A binder for this site on a DUF559 domain-containing protein from an unclassified Sphingomonas faces a mixed chemical problem. The surface combines strands, helices and loops, and it sets aromatic and aliphatic side chains among charged ones. The binder has to cover the greasy parts without leaving nearby polar groups short of partners.

Target sequence: MRLYQNQPAGTVDQLRALRRTPTDAEKRLREVLREGLPSYKWRFQVPIGPYRVDFLCFSERLVIEVDGGQHAEAAEYDAARTRFLESEGYRVLRFWNHEVLGNTDGVVAEVARHLKGADQ

The starting binder is a nanobody (VHH): QVQLQESGGGLVQPGGSLRLSCAASGRIDNARSGSWFRQAPGKEREFVATAYVSNGYTFYADSVQGRFTVSRDNAKNTVYLQMNSLKPEDTAVYYCAIQLSYTASADSAYWGQGTQVTVSS

Predicted starting complex, target first:
């Protein structure tokens, strides 16, 4: 899926999908990234190539995905998506919705670990 | 290669109890959490319960809070789900998952094959 401003009419359906309502977990993570890691610029629901990512810190090339615990049969799509993002220089983290809601401090600490340990 | 096997499912009457177990076929290093999901026919898979390794907390879906208890046996690498006061709406295939890593690139979690729970009079 390609997502961008000033795109043709067929892209309206893609842009509409890009602007979907965030889940409770996505809302919560947005809040805690801004509060817990305020020295980093966090972007949300960001188009990268044919994909939309939940969270992006561009300066660190870090993508964060939050999902509902998808079954293994969705793994091929997720693997292709991850392979694409990695080929573009991004590191991808994935958390389940319940992890974000139930262990928020642990999630923030894990994100921070990938920011501090990116090259060391 | 590690595989997860659920057991303890079956047919039970409303108000009854079942205890599900999820056992790993080998050692699992650096587990982050043990979780249970369920999927009823025609519905999406939904979260049920999780036990976190790092802080020992447990977390439950609203629909099962107070009726289900998740626990881990560190010595056996086993995750349990004690299900009490079962209702017909708890009927589903129950899956366990053990989360190893949050990096999305490769095998970040092991999943079981599922065990059927049927609550019916």
């Amino acid at each position: 899926m390609r997502l961008y401003q000033n795109q043709p009419a067929g892209t309206v359906d893609q842009l509409r999908a890009l602007r979907r309502t965030p889940t409770d977990a996505e809302k919560r993570l947005r809040e805690v990234l801004r509060e817990g890691l305020p020295s980093y610029k966090w972007r949300f629901q960001v188009p990268i190539g044919p994909y939309r990512v939940d969270f992006l810190c561009f300066s660190e090339r870090l993508v964060i995905e939050v999902d509902g615990g998808q079954h293994a049969e969705a793994a091929e799509y997720d693997a292709a998506r991850t392979r694409f993002l990695e080929s573009e220089g991004y590191r991808v983290l994935r958390f389940w919705n319940h992890e974000v809601l139930g262990n928020t401090d642990g999630v923030v600490a894990e994100v921070a670990r990938h920011l501090k340990g990116a090259d060391q | 290669q590690v595989q997860l096997q659920e057991s303890g499912g079956g047919l039970v009457q409303p108000g009854g109890s079942l205890r599900l177990s999820c056992a790993a076929s080998g050692r699992i290093d650096n587990a982050r959490s043990g979780s249970w999901f369920r999927q009823a026919p025609g519905k999406e898979r939904e979260f049920v319960a999780t036990a976190y390794v790092s802080n020992g907390y447990t977390f439950y879906a609203d629909s099962v809070q107070g009726r289900f208890t998740v626990s881990r046996d560190n010595a056996k690498n086993t995750v349990y789900l004690q299900m009490n006061s079962l209702k017909p709406e708890d009927t589903a295939v129950y899956y366990c998952a053990i989360q190893l890593s949050y990096t999305a690139s490769a095998d970040s979690a092991y999943w079981g094959q599922g065990t059927q729970v049927t609550v019916s009079s």

Residues are numbered sequentially along each chain, not by an antibody scheme. All structures and outcomes here come from computer models of the interface, and none is measured.

At the outset, the binder's CDR3 runs along a target strand, with Y102 and A104 making backbone hydrogen bonds to the target's R94 and V92. The binder's F37, A97, Q99, A109 and W111 gather around target W96, while its S35, F47, T50, Y52 and F59 meet target H98. In CDR1, R32 forms a salt bridge with target E110. Each mutant is made from the parent, the best design so far, and compared with it.

S35Y+Q99D is expected to be a weaker binder. In the parent, S35 of CDR1 hydrogen-bonds to target H98, and Q99 of CDR3 rests against target W96. The mutant cannot be placed reliably on the target. A bulky ring may crowd the histidine, or a carboxylate may sit poorly against the tryptophan, but the two effects cannot be separated.

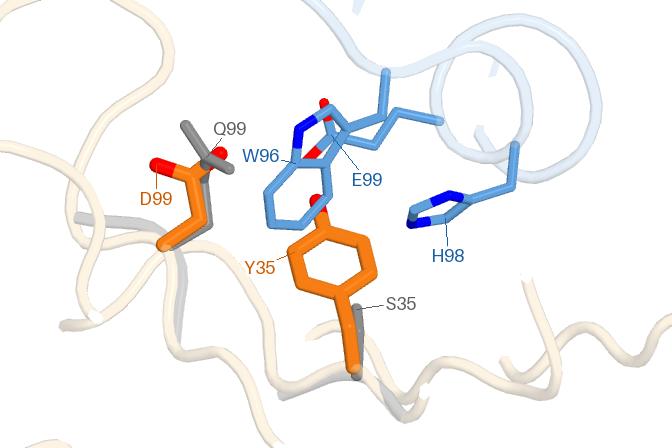
S35Y+Q99D laid onto the parent's pose near target W96, H98 and E99, with old side chains gray, new ones orange and target residues blue. The close-ups each come from a single predicted structure, whose polar contacts are dashed; the text counts only contacts that most of the models share.

N55L leaves predicted affinity about the same. This CDR2 asparagine hydrogen-bonds to target N103, which leucine only grazes. The binder's Y52 also loses its bond to the backbone of target H98, while T50 gains one to that histidine. The asparagine's bond appears dispensable in this setting, and the parent stays.

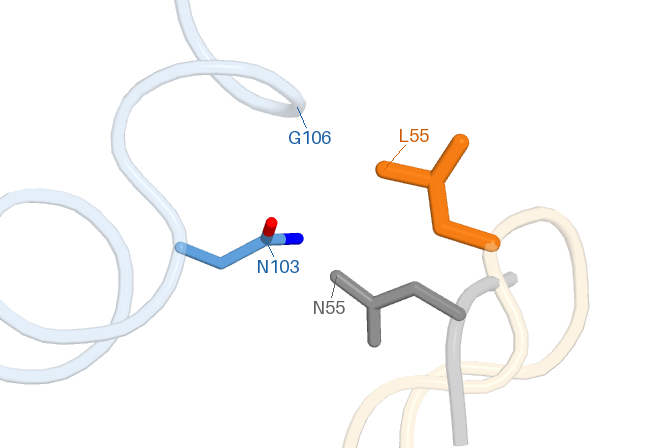
N55L beside target N103 and G106.

With S33N+Y102K, predicted affinity decreases. S33 of CDR1 only brushes target E99, whereas Y102 of CDR3 bonds to the backbone of target R94 and lies against F95, E99 and E110. The mutant has no dependable modelled pose. Lysine might complement the glutamates, but it gives up a broad aromatic face; the change at 33 could also be responsible.

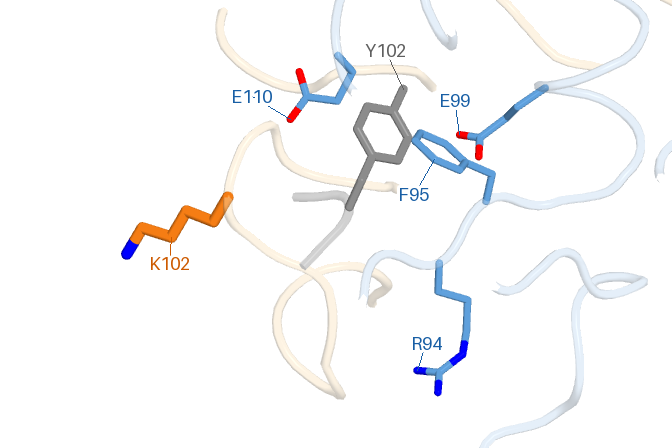
Y102K laid onto the parent's pose, with target R94, F95, E99 and E110.

S105H makes no appreciable difference to predicted affinity. The CDR3 serine scarcely reaches target T82 and E86, and the longer histidine hydrogen-bonds to E86. The binder's R45 also picks up target A72, while A109 leaves W96. An exposed hydrogen bond may do little more than replace one with water. The mutation is not kept.

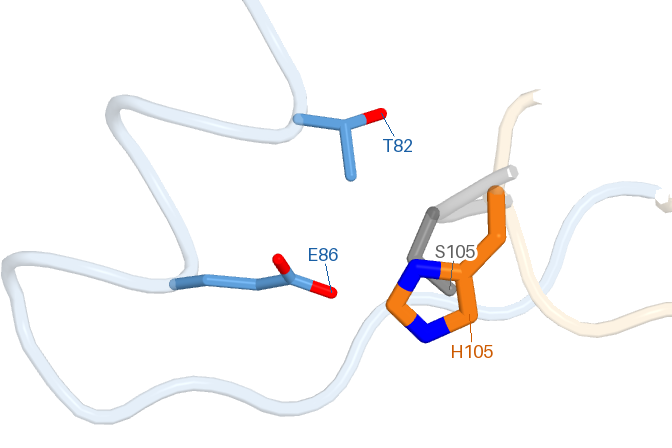
S105H near target T82 and E86.

T103V is expected to be a stronger binder, and it becomes the parent. Both threonine and valine make only glancing contact from CDR3 with target V92, L93 and H114, and the binder's A109 loses contact with W96, so the contacts do not explain the gain. Valine swaps a hydroxyl for a methyl while keeping the branched shape, which may suit these largely nonpolar neighbors.

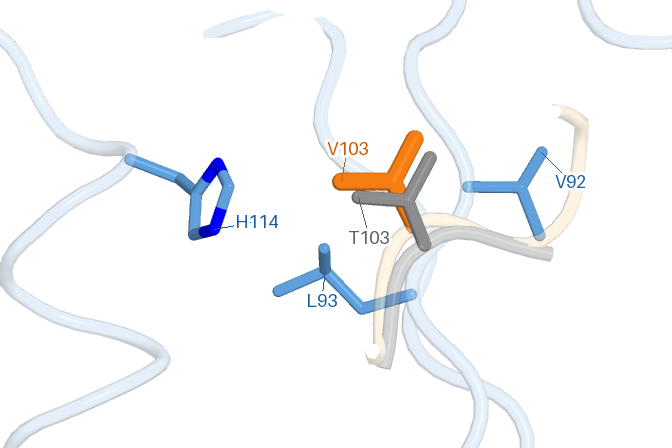
T103V with target V92, L93 and H114.

Predicted affinity decreases sharply with S108Y. This CDR3 serine has no persistent contact with the target, yet the tyrosine mutant cannot be docked with any certainty. No lost contact accounts for that. The large ring may disturb the shape of the loop or obstruct its approach.

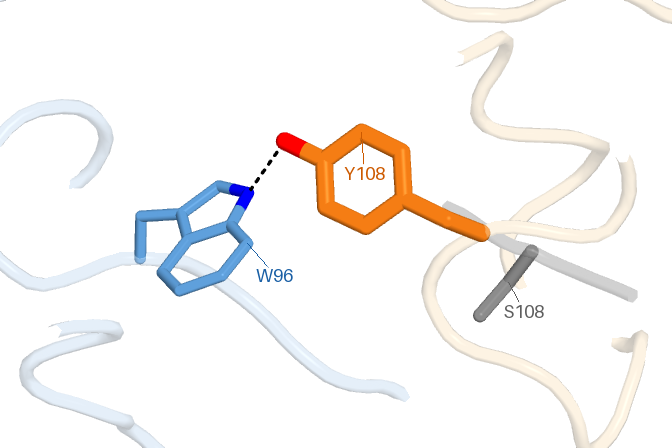
S108Y with target W96.

A104I is expected to be a much weaker binder. The CDR3 alanine bonds to the backbone of target V92 and nestles against V92 and R94. Isoleucine retains all of this and reaches target T82, while the binder's V103 settles against L93. More contact is not necessarily a better fit, and the branched side chain may strain the pairing of the two backbones.

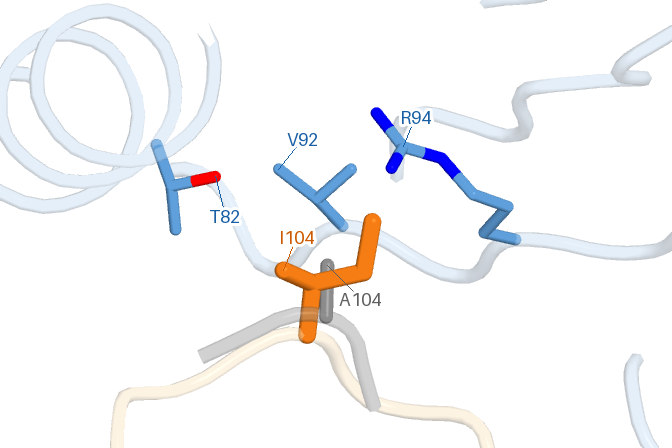
A104I among target T82, V92 and R94.

For A104S, predicted affinity decreases. Serine keeps the backbone bond and the contact with target V92 but loses R94. Farther away, the binder's S35 no longer bonds to target H98, and Q99 comes off W96. Taken with the isoleucine result, this suggests that position 104 suits a side chain that is both small and nonpolar.

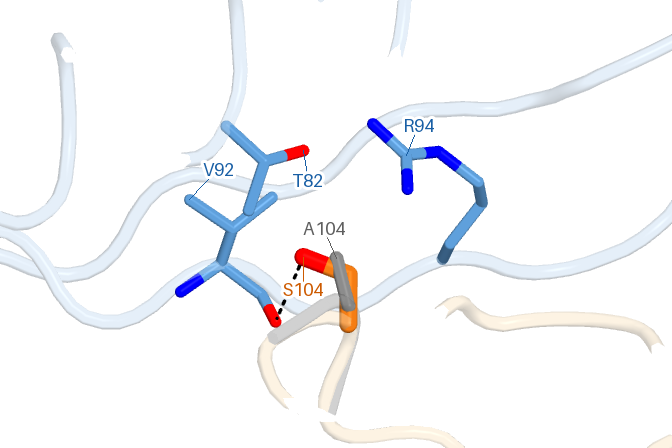
A104S among target T82, V92 and R94.

N55T is expected to bind more weakly. Threonine gives up the hydrogen bond to target N103 and makes no lasting contact of its own. The binder's Y52 also leaves N103 and bonds to target E99, and S35 loses its bond to H98. Since leucine was tolerated at 55 in the earlier parent, the missing N103 bond is probably not the whole cause; threonine's branching near the backbone may reshape CDR2.

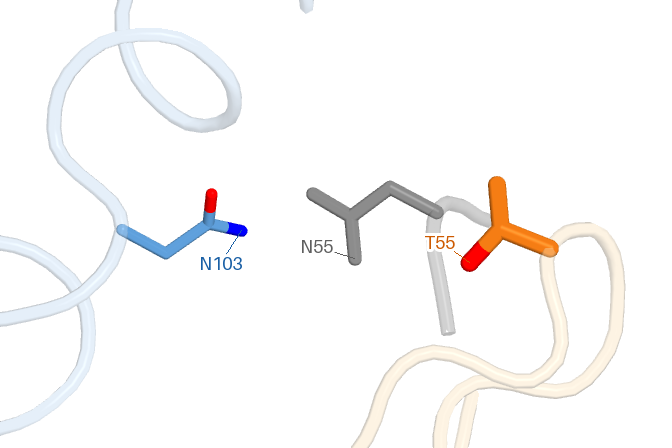
N55T beside target N103.

Y52Q+S105K is expected to bind about as well as the parent. In CDR2, tyrosine bonds to the backbone of target H98 and touches E99 and N103, whereas glutamine contacts only N103 and hydrogen-bonds to it. In CDR3, lysine merely skims target E86, forming no salt bridge. The mutations may each be neutral or may cancel, and neither is kept.

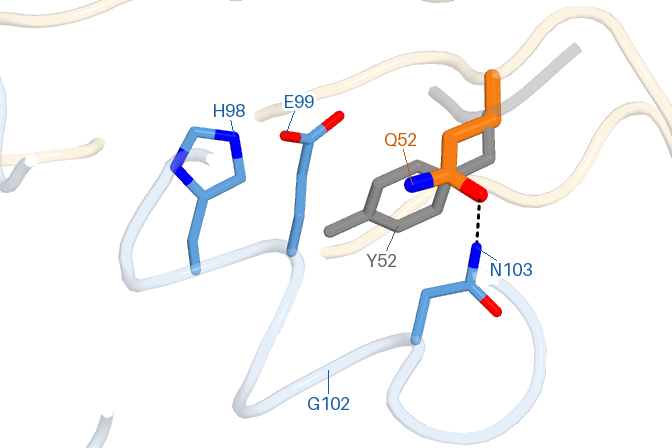
Y52Q with target H98, E99, G102 and N103.

S33K brings a large decrease in predicted affinity. The CDR1 serine lightly touches target W96 and E99, and with lysine the model finds no trustworthy binding pose. A positive charge near a glutamate looks attractive, but there may be too little room. The earlier mutant carrying asparagine here is consistent with that reading, although it had a second mutation.

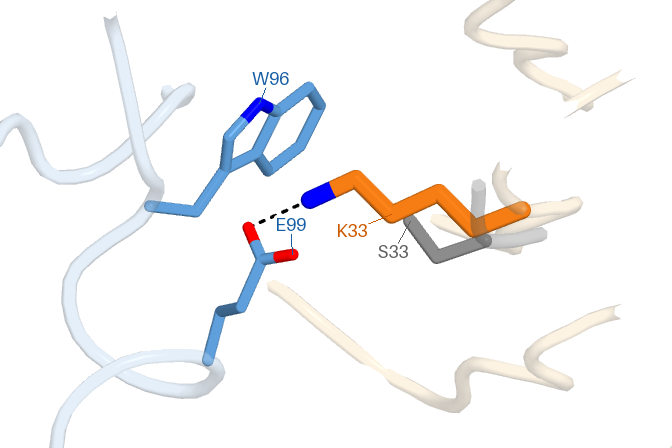
S33K near target W96 and E99.

Y102I is expected to be a far weaker binder. Isoleucine preserves the backbone bond to target R94 and the contacts with F95 and E110, and it adds packing against L93 and R94, but it does not reach E99. The binder's S35, F37 and T50 all lose their contacts with target H98. The long, flat tyrosine may therefore help seat the whole nanobody, which would also fit the earlier result with lysine.

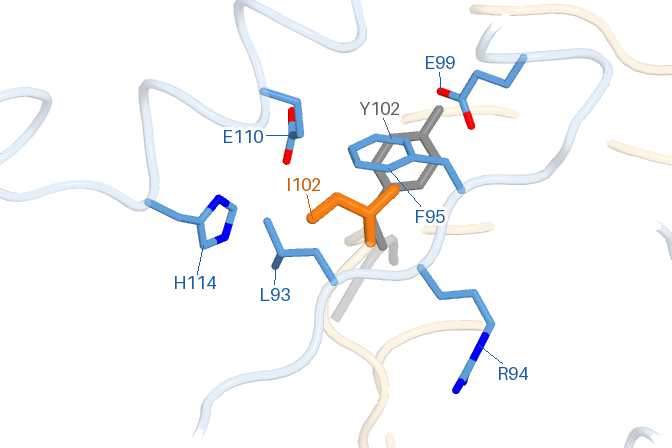
Y102I with target L93, R94, F95, E99, E110 and H114.

With S35A+F59W, predicted affinity increases greatly, and this mutant becomes the parent. Alanine at 35 drops the hydrogen bond to target H98 and only just touches it and W96. In CDR2, phenylalanine at 59 met target H98 and G102, whereas tryptophan lies against G102 alone. The binder's T50 and Y52 lose contacts too, so the gain is not evident from the contacts. A broad indole may cover the helix well where glycine leaves it open, and alanine may be easier to bury than serine, but neither mutation can be credited alone.

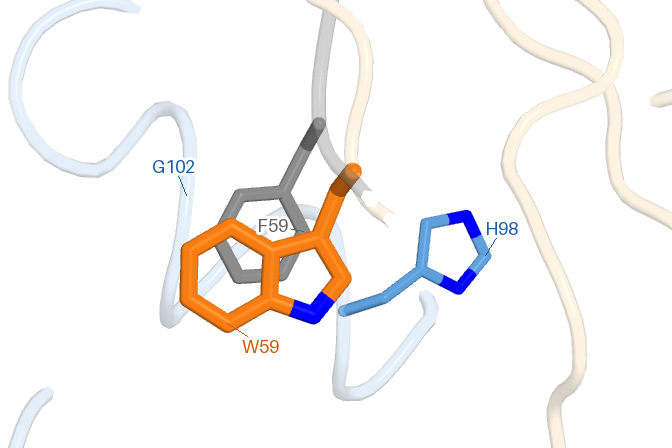
F59W with target H98 and G102.

Q99I is expected to weaken binding considerably. In the current parent, this CDR3 glutamine both lies against target W96 and hydrogen-bonds to the backbone of R94. Isoleucine keeps only the packing. The binder's S33 also loses a hydrogen bond to target E99, A97 leaves W96, and W111 leaves G69. The amide seems to do two jobs, and its hydrogen bond donor is something that neither isoleucine nor the earlier aspartate offers.

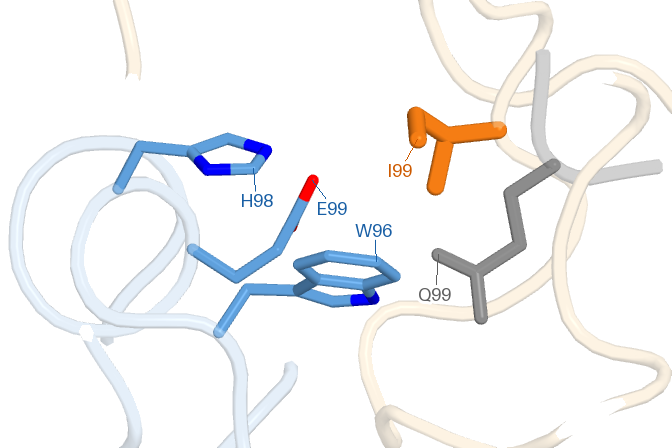
Q99I with target W96, H98 and E99, the parent laid onto the mutant's pose.

V103T, which restores the original threonine, decreases predicted affinity steeply. The faint contacts with target V92, L93 and H114 are unchanged, and the binder's T50 and Y52 even regain contact with target H98 and E99, respectively. Contacts again offer no explanation, but valine is preferred in both backgrounds, perhaps because a hydroxyl is poorly accommodated here. The parent stays.

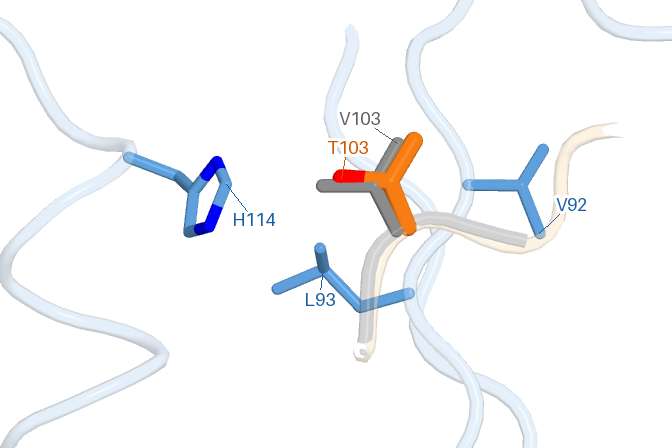
V103T with target V92, L93 and H114.

The best design carries S35A+F59W+T103V. It is expected to be a much stronger binder than the starting nanobody, and its interface is modelled with confidence.

Final sequence: QVQLQESGGGLVQPGGSLRLSCAASGRIDNARSGAWFRQAPGKEREFVATAYVSNGYTWYADSVQGRFTVSRDNAKNTVYLQMNSLKPEDTAVYYCAIQLSYVASADSAYWGQGTQVTVSS

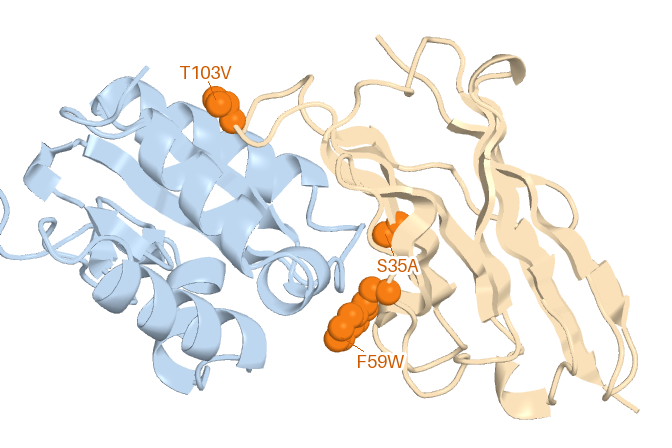
The final complex, with the target pale blue, the binder pale orange and the side chains that differ from the start as orange spheres.

For this target, the predictions favor a CDR3 that pairs backbone to backbone with V92 and R94. On the binder, that means tyrosine at 102 to span target F95, E99 and E110, nonpolar valine at 103, and small alanine at 104. They favor glutamine at 99, which covers target W96 while bonding to the R94 backbone, and a small serine at 33, which meets W96 and bonds to target E99. Alanine at 35 and tryptophan at 59 are favored as a pair. The final model also retains the binder's F37 against target W96, F47 against H98, and the salt bridge from R32 to target E110.

The predictions disfavor lysine at binder position 33, tyrosine at 108, isoleucine at 99, 102 or 104, serine at 104, and threonine at 55 or 103. Reaching for target E86 from position 105 brings no predicted benefit. Overall, they favor side chains of fitting size and polarity over ones that simply add contacts.